Biochemist: The target is a RelE/ParE family toxin of a type II toxin-antitoxin system from Thiotrichales, possibly just one domain of it. The binder is a 69-residue minibinder.

The target sequence is: MKVYLLPDFAKWAKKEKVTYKDLSKTADEVVNGLHDGDLGAGCYKKRIAIKGKGKRSGARTIVSYKIDNFVIYIYAYAKNDKSNLTPSEQTALKMYSKEVLMKLTAKDIEKLLSNDELIEVVL

The starting binder is: QDEEDRREFEEMYVEQMRKFADDPRARNTFRILREAARTADGPSLRVILHMLRHLSRVYERELEEERRQ

Backbone model:
């Protein structure tokens, strides 16, 4: 299974102390159909609990793109800040998936990694 | 900081809309991103800006390929 992060998701994960092990486990769950919503165009949302110390405990919703054994984390939001993606955000996500993500080749991914436009989750 | 990201989005949006003046499909996809950006919070806006950069590259490549044919 290959797991990647968009740069802003990677910043969020570091800030929230979400580990690569956590992200790999959640990605495996999404691949196996364990999610909290099919957003269309290969995109899924999933509520996850952040086990942290102090004030950072709580649920988060992550949004991922998934095809076969390939997962890209796009972004995350806290339930307190946002209950759902807006209709406009959902439309943008699906369009981005169809026009960009679904067209990515292995060569495209290697180029994005070399330019720091994707980050690979390596355990 | 959000205002800087929003300004960057708007500047790129205007540039792409001019570049693709004769491509209704591309213009429609850029409008979709702009509508989402209108009410996005800071983190969501940064993700949408990243989407705009990627989408722009896809359409610029397609345009160059069409001109070669």

Where is the site?

Structural biologist: It centers on the target's helical stretch from Ser88 to Val100, bordered by Pro7, Asp8, Tyr75, Lys103 and Glu117. The binder meets it with its second and third helices. All structures here are computed, and each outcome is inferred from how a prediction model scores the interface, without any measurement.

Biochemist: The first trial is A36Q. The binder's Ala36, in helix 2, rests against the target's Ser88 and Glu89. What happens?

Structural biologist: Predicted binding is reduced. Gln36 hydrogen-bonds to Ser88 and packs against Ala92, but the binder's Ile32 loses the target's Thr91. The longer side chain may nudge the helix out of place.

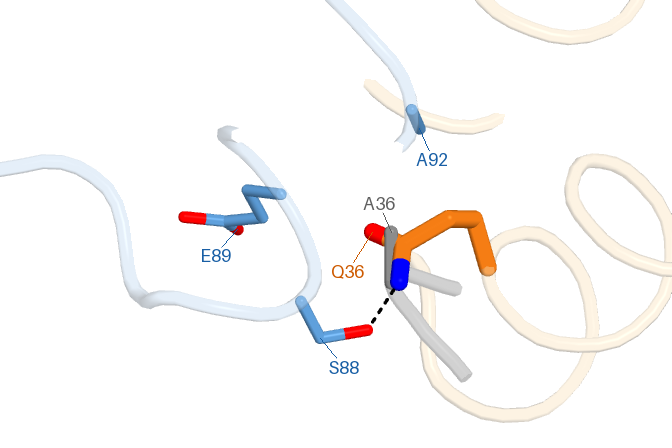
A36Q beside the target's Ser88, Glu89 and Ala92, with the old side chain gray, the new one orange and target residues blue. In every panel, a dashed line is a polar contact in that particular model; a bond that most other predictions lack is treated as absent in the text.

Biochemist: What about L55N? Leu55, in binder helix 3, lies against the target's Met95, Glu99 and Val100.

Structural biologist: Predicted affinity decreases sharply. Asn55 keeps only Val100. A short polar amide is probably a poor cover for this largely hydrophobic patch.

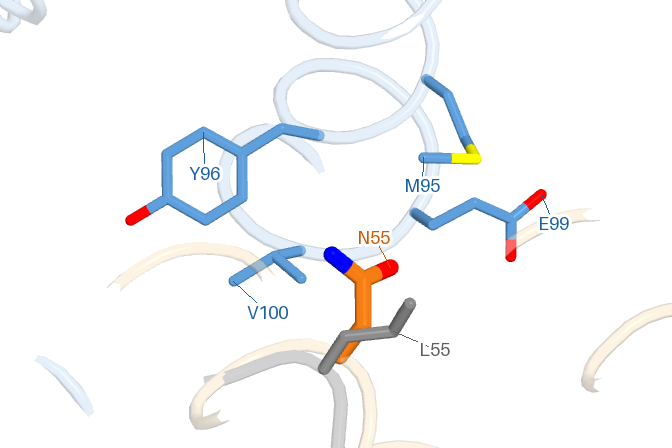
L55N with the target's Met95, Tyr96, Glu99 and Val100.

Biochemist: And M51L? The binder's Met51, a turn earlier, packs against the target's Leu93 and Tyr96.

Structural biologist: It is far inferior by the score. Leu51 holds Tyr96 but misses Leu93, and the binder's His54 slips off the target's Val100. The branched side chain may fit less easily in this particular design.

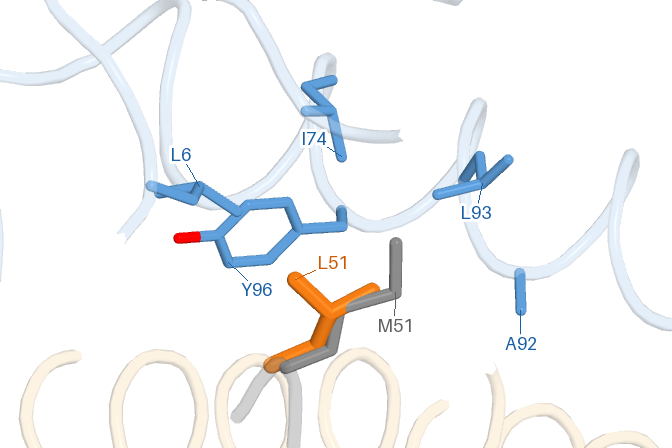
M51L near the target's Leu93 and Tyr96.

Biochemist: In V47H, the binder's Val47 sits on Tyr75, in a target strand. How does histidine fare?

Structural biologist: The replacement is computed to be highly unfavorable. The binder can no longer be placed with confidence, so the new contacts are unknown. A bulky polar ring may not fit there.

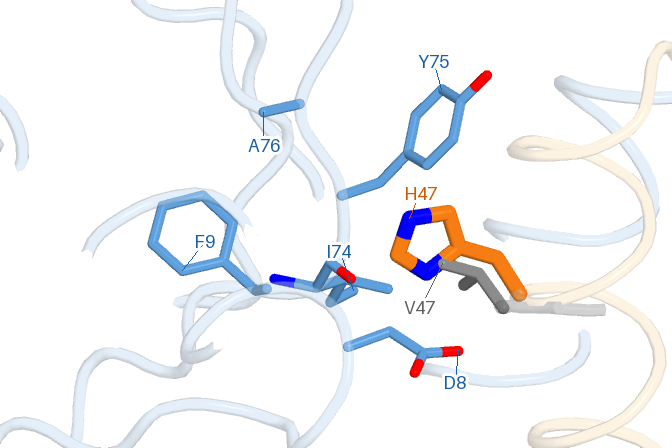
V47H near the target's Asp8, Ile74 and Tyr75.

Biochemist: Take V47A/H54Q/L55V/V58I. Val47 and Leu55 are as before. The binder's His54 hydrogen-bonds to the target's Tyr96 and Glu117 and packs against Tyr96 and Val100, while Val58 grazes Glu99 and Val100.

Structural biologist: The set is predicted to weaken binding greatly. Ala47 still touches Tyr75 and Ile58 rests on Val100, but Gln54 drops the bond to Glu117. Val55 and the binder's Ile32 both lose Met95. Thinner coverage may be the cause, though no single replacement can be blamed.

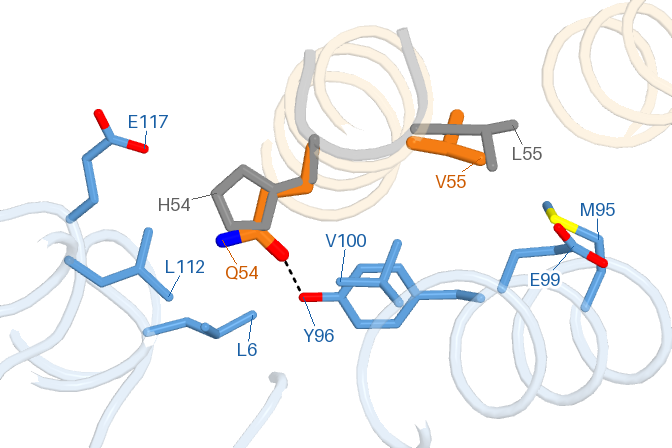
H54Q/L55V with the target's Met95, Tyr96, Val100 and Glu117.

Biochemist: What does A36M do, where the binder's alanine meets the target's Ser88 and Glu89?

Structural biologist: Predicted binding is much reduced. Met36 reaches Tyr75 and keeps Glu89, but the binder's Leu33 leaves the target's Met95, and its His50 leaves Pro7. With both glutamine and methionine faring poorly, the likely problem is size.

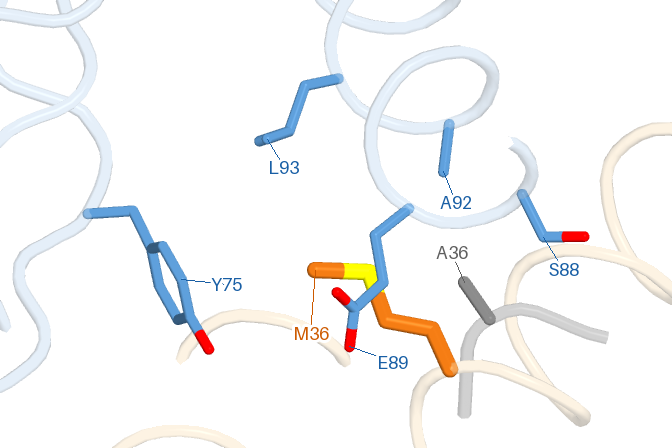
A36M with the target's Tyr75, Ser88 and Glu89.

Biochemist: Next is I32S/A36Q/A40N/V58K. The binder's Ile32 covers the target's Thr91, Ala92 and Met95, and Ala36 meets Ser88 and Glu89. Ala40, in a loop, brushes Glu89, and Val58 brushes Glu99 and Val100.

Structural biologist: Predicted affinity decreases steeply, and no reliable arrangement of the complex emerges. A36Q is already unfavorable alone. Serine at 32 plausibly removes hydrophobic packing too, but its share cannot be separated.

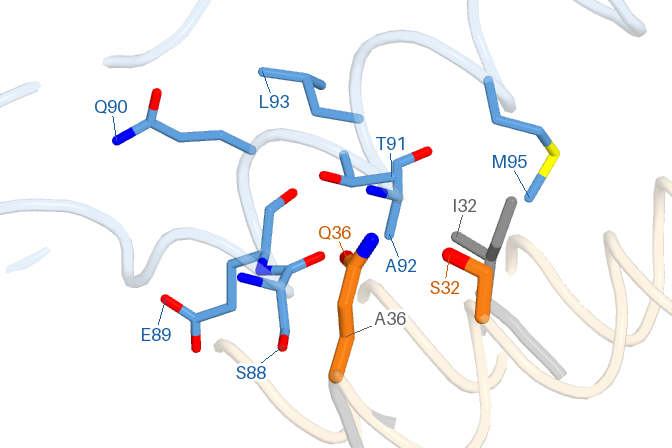
I32S/A36Q, laid onto the earlier design's pose, with the target's Ser88, Glu89, Thr91, Ala92 and Met95.

Biochemist: How about R25S/L33G/H54L/R57A? The binder's Arg25 is near the target's like-charged Lys103, and Leu33 lies on Met95. His54 bonds to Tyr96 and Glu117, and Arg57 forms a salt bridge with Glu117.

Structural biologist: This is greatly inferior by the score. Ser25 and Ala57 make no lasting contact, and Gly33 hardly reaches Met95. Leu54 packs against Val100 and Leu112, but its side chain cannot hydrogen-bond. The lost polar links could contribute, as could glycine's tendency to loosen a helix.

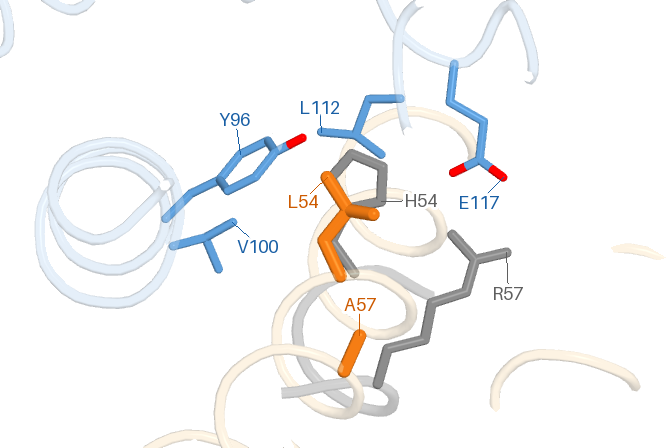
H54L/R57A with the target's Tyr96, Val100, Leu112 and Glu117.

Biochemist: L55R puts a positive charge where the binder's leucine touches the target's Met95, Glu99 and Val100. What is the result?

Structural biologist: It is predicted to weaken binding severely, and the binder's placement becomes uncertain. Arginine could in principle pair with Glu99, but together with the asparagine result, this suggests that the position needs a nonpolar side chain.

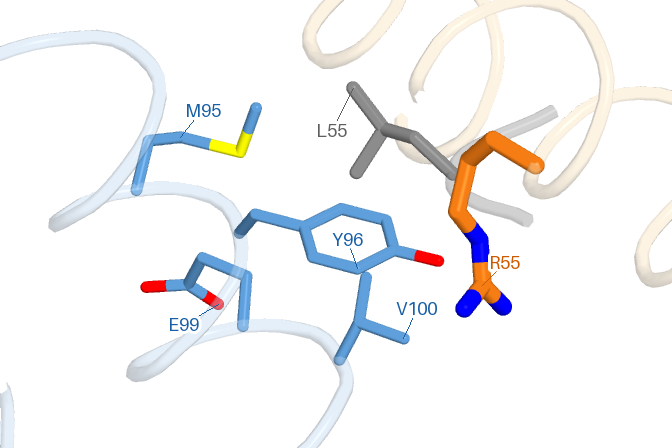
L55R with the target's Met95, Glu99 and Val100.

Biochemist: R25E reverses the charge of the binder's Arg25, near the target's Lys103. Does that matter?

Structural biologist: Predicted binding is essentially unchanged, so the starting design remains the incumbent, the best so far. Glu25 lies near the target's Glu99, perhaps just trading one repulsion for another.

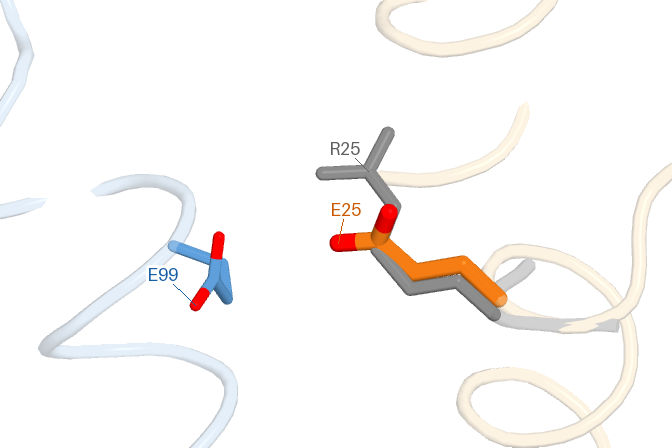
R25E with the target's Glu99.

Biochemist: And V58P, where the binder's valine only skims the target's Glu99 and Val100?

Structural biologist: It is computed to be strongly unfavorable. Pro58 packs against Val100, but the binder's His54 loses that residue and its Leu55 loses Met95. Proline lacks a backbone amide hydrogen and probably distorts helix 3.

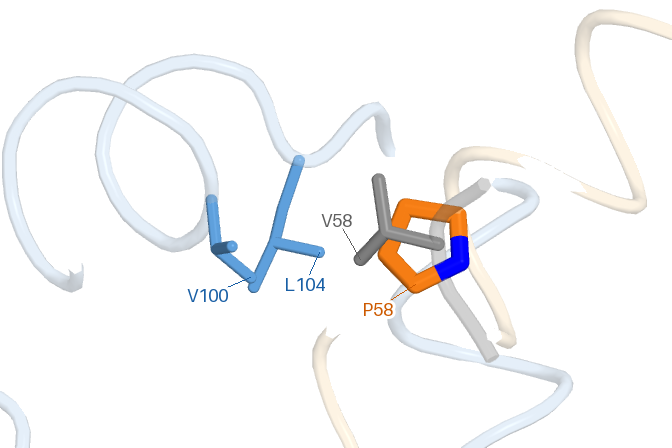
V58P with the target's Val100 and Leu104, the old binder laid onto the new pose.

Biochemist: What about T29S? The binder's Thr29, in helix 2, leans on the target's Met95.

Structural biologist: Predicted affinity increases, and this design becomes the incumbent. Ser29 still packs against Met95. It lacks threonine's methyl group, but the contacts don't explain the gain.

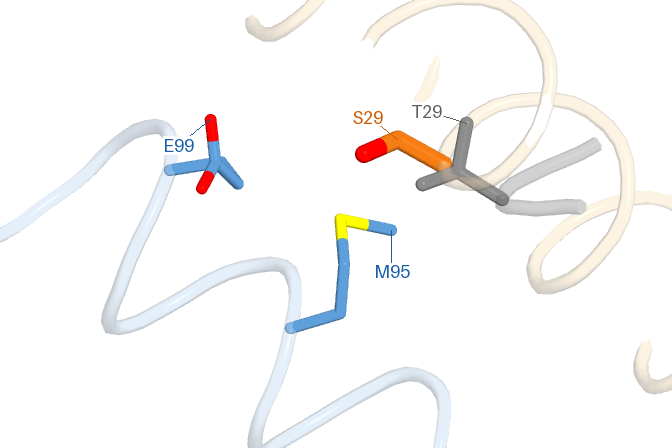
T29S with the target's Met95 and Glu99.

Biochemist: Now M51L is made on the Ser29 design, where Met51 again touches the target's Leu93 and Tyr96.

Structural biologist: This time predicted binding is about unchanged, and the incumbent stays. Leu51 again keeps only Tyr96. The binder's His50 and Arg53 engage the target's Glu117 in place of Arg57, which may compensate. The cost of leucine appears to depend on the surrounding design, so losing Leu93 cannot alone explain the earlier drop.

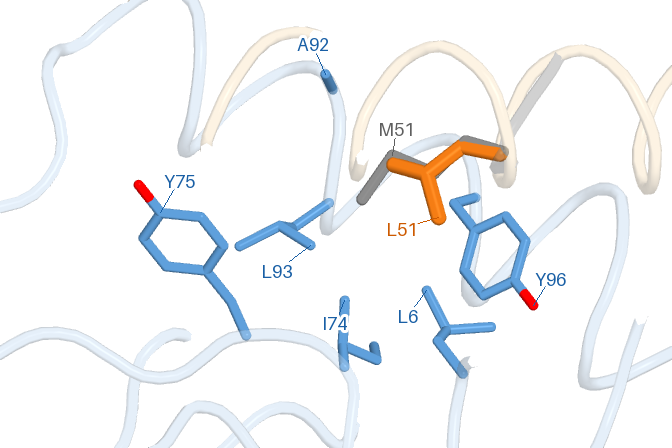
M51L with the target's Ala92, Leu93 and Tyr96.

Biochemist: Consider E35W/R53E/L55A/R57H. The binder's Glu35 grazes the target's Ser88, and Arg53 grazes Glu117. Leu55 covers Met95 and Val100, and Arg57 bridges to Glu117.

Structural biologist: Predicted affinity decreases greatly. Trp35 packs against Ser88 and Thr91, and His57 hydrogen-bonds to Asp108. However, Glu53 puts a negative charge beside Glu117, Ala55 scarcely reaches Val100, and the binder's Tyr59 loses its bond to Glu99. Repulsion and lost packing may together outweigh the new contacts.

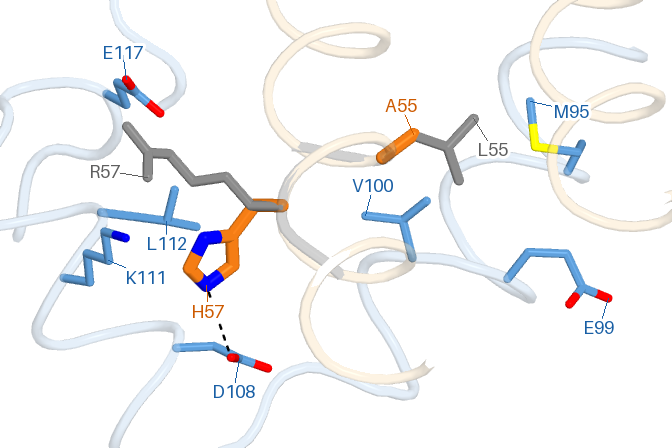
L55A/R57H with the target's Met95, Val100, Asp108, Lys111 and Glu117.

Biochemist: S44M/V47T/H50F/M51I runs along binder helix 3. Ser44 hydrogen-bonds to the target's Glu89, Val47 rests on Tyr75, His50 on Pro7, and Met51 on Leu93 and Tyr96. How does it compare?

Structural biologist: It is superior by the score and becomes the incumbent, retaining Ser29. Met44 packs against Tyr75 and Glu89, and Phe50 spreads across Leu6, Pro7 and Glu117. Thr47 makes only light contact, and Ile51 keeps Tyr96. Broader nonpolar coverage is a plausible reason, though the credit belongs to the set as a whole.

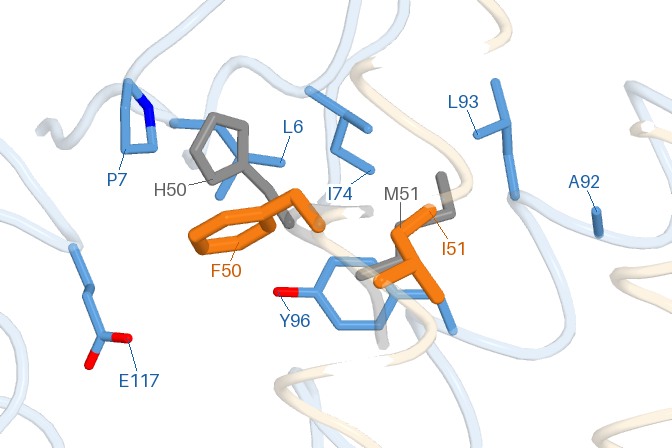
H50F/M51I with the target's Leu6, Pro7, Tyr96 and Glu117.

Biochemist: And V14R/I48L/L55V/E66A? The binder's Val14, Ile48 and Glu66 have no persistent target contact, while Leu55 lies on the target's Met95 and Val100.

Structural biologist: The set is computed to be roughly neutral and is not carried forward. Arg14 and Ala66 stay clear of the target, and Leu48 just brushes Ala92. Val55 keeps both Met95 and Val100, unlike in the earlier combination, so valine seems adequate when that packing survives.

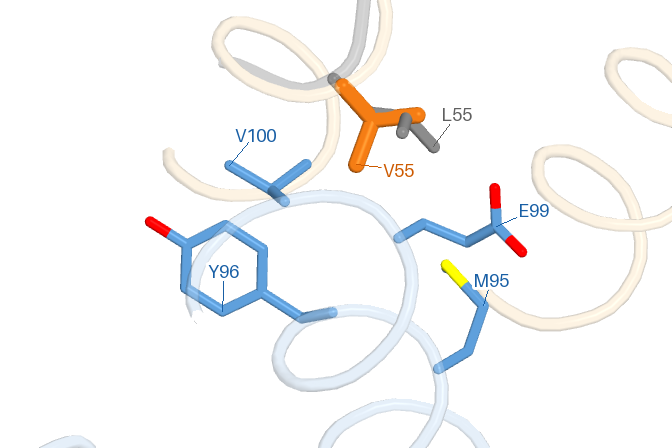
L55V with the target's Met95, Tyr96, Glu99 and Val100.

Biochemist: Which design is best overall?

Structural biologist: The one carrying T29S/S44M/V47T/H50F/M51I. Its predicted binding is improved over the start, and its interface is modelled with confidence.

Its sequence is: QDEEDRREFEEMYVEQMRKFADDPRARNSFRILREAARTADGPMLRTILFILRHLSRVYERELEEERRQ

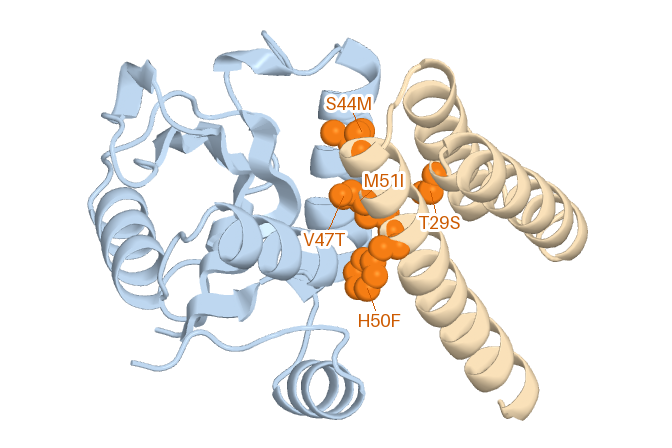
The whole final complex, with the target pale blue, the binder pale orange and side chains that differ from the start as orange spheres.

Biochemist: What does this target want from a binder?

Structural biologist: The predictions favor nonpolar cover for the target's Met95, Tyr96 and Val100. The binder supplies it through Ile32, Leu33, Ile51, Val58 and position 55, where leucine or, in a suitable context, valine serves. They favor small residues at binder positions 29 and 36, serine and alanine respectively. They also favor Met44 against the target's Tyr75 and Phe50 against its Leu6 and Pro7, introduced together with Thr47 and Ile51.

Around that core, the best design keeps hydrogen bonds from its His54 to the target's Tyr96 and from its Tyr59 to Glu99. Its Arg46, Arg57 and Arg61 pair with the target's acidic Asp8, Glu117 and Asp108, although none of these polar links is tested alone.

In the binder, the predictions argue against long side chains at 36, histidine at 47, polar or charged residues at 55 and proline at 58. Less certainly, they argue against shrinking the hydrophobic side chains around the target's Met95 or placing negative charge beside its Glu117.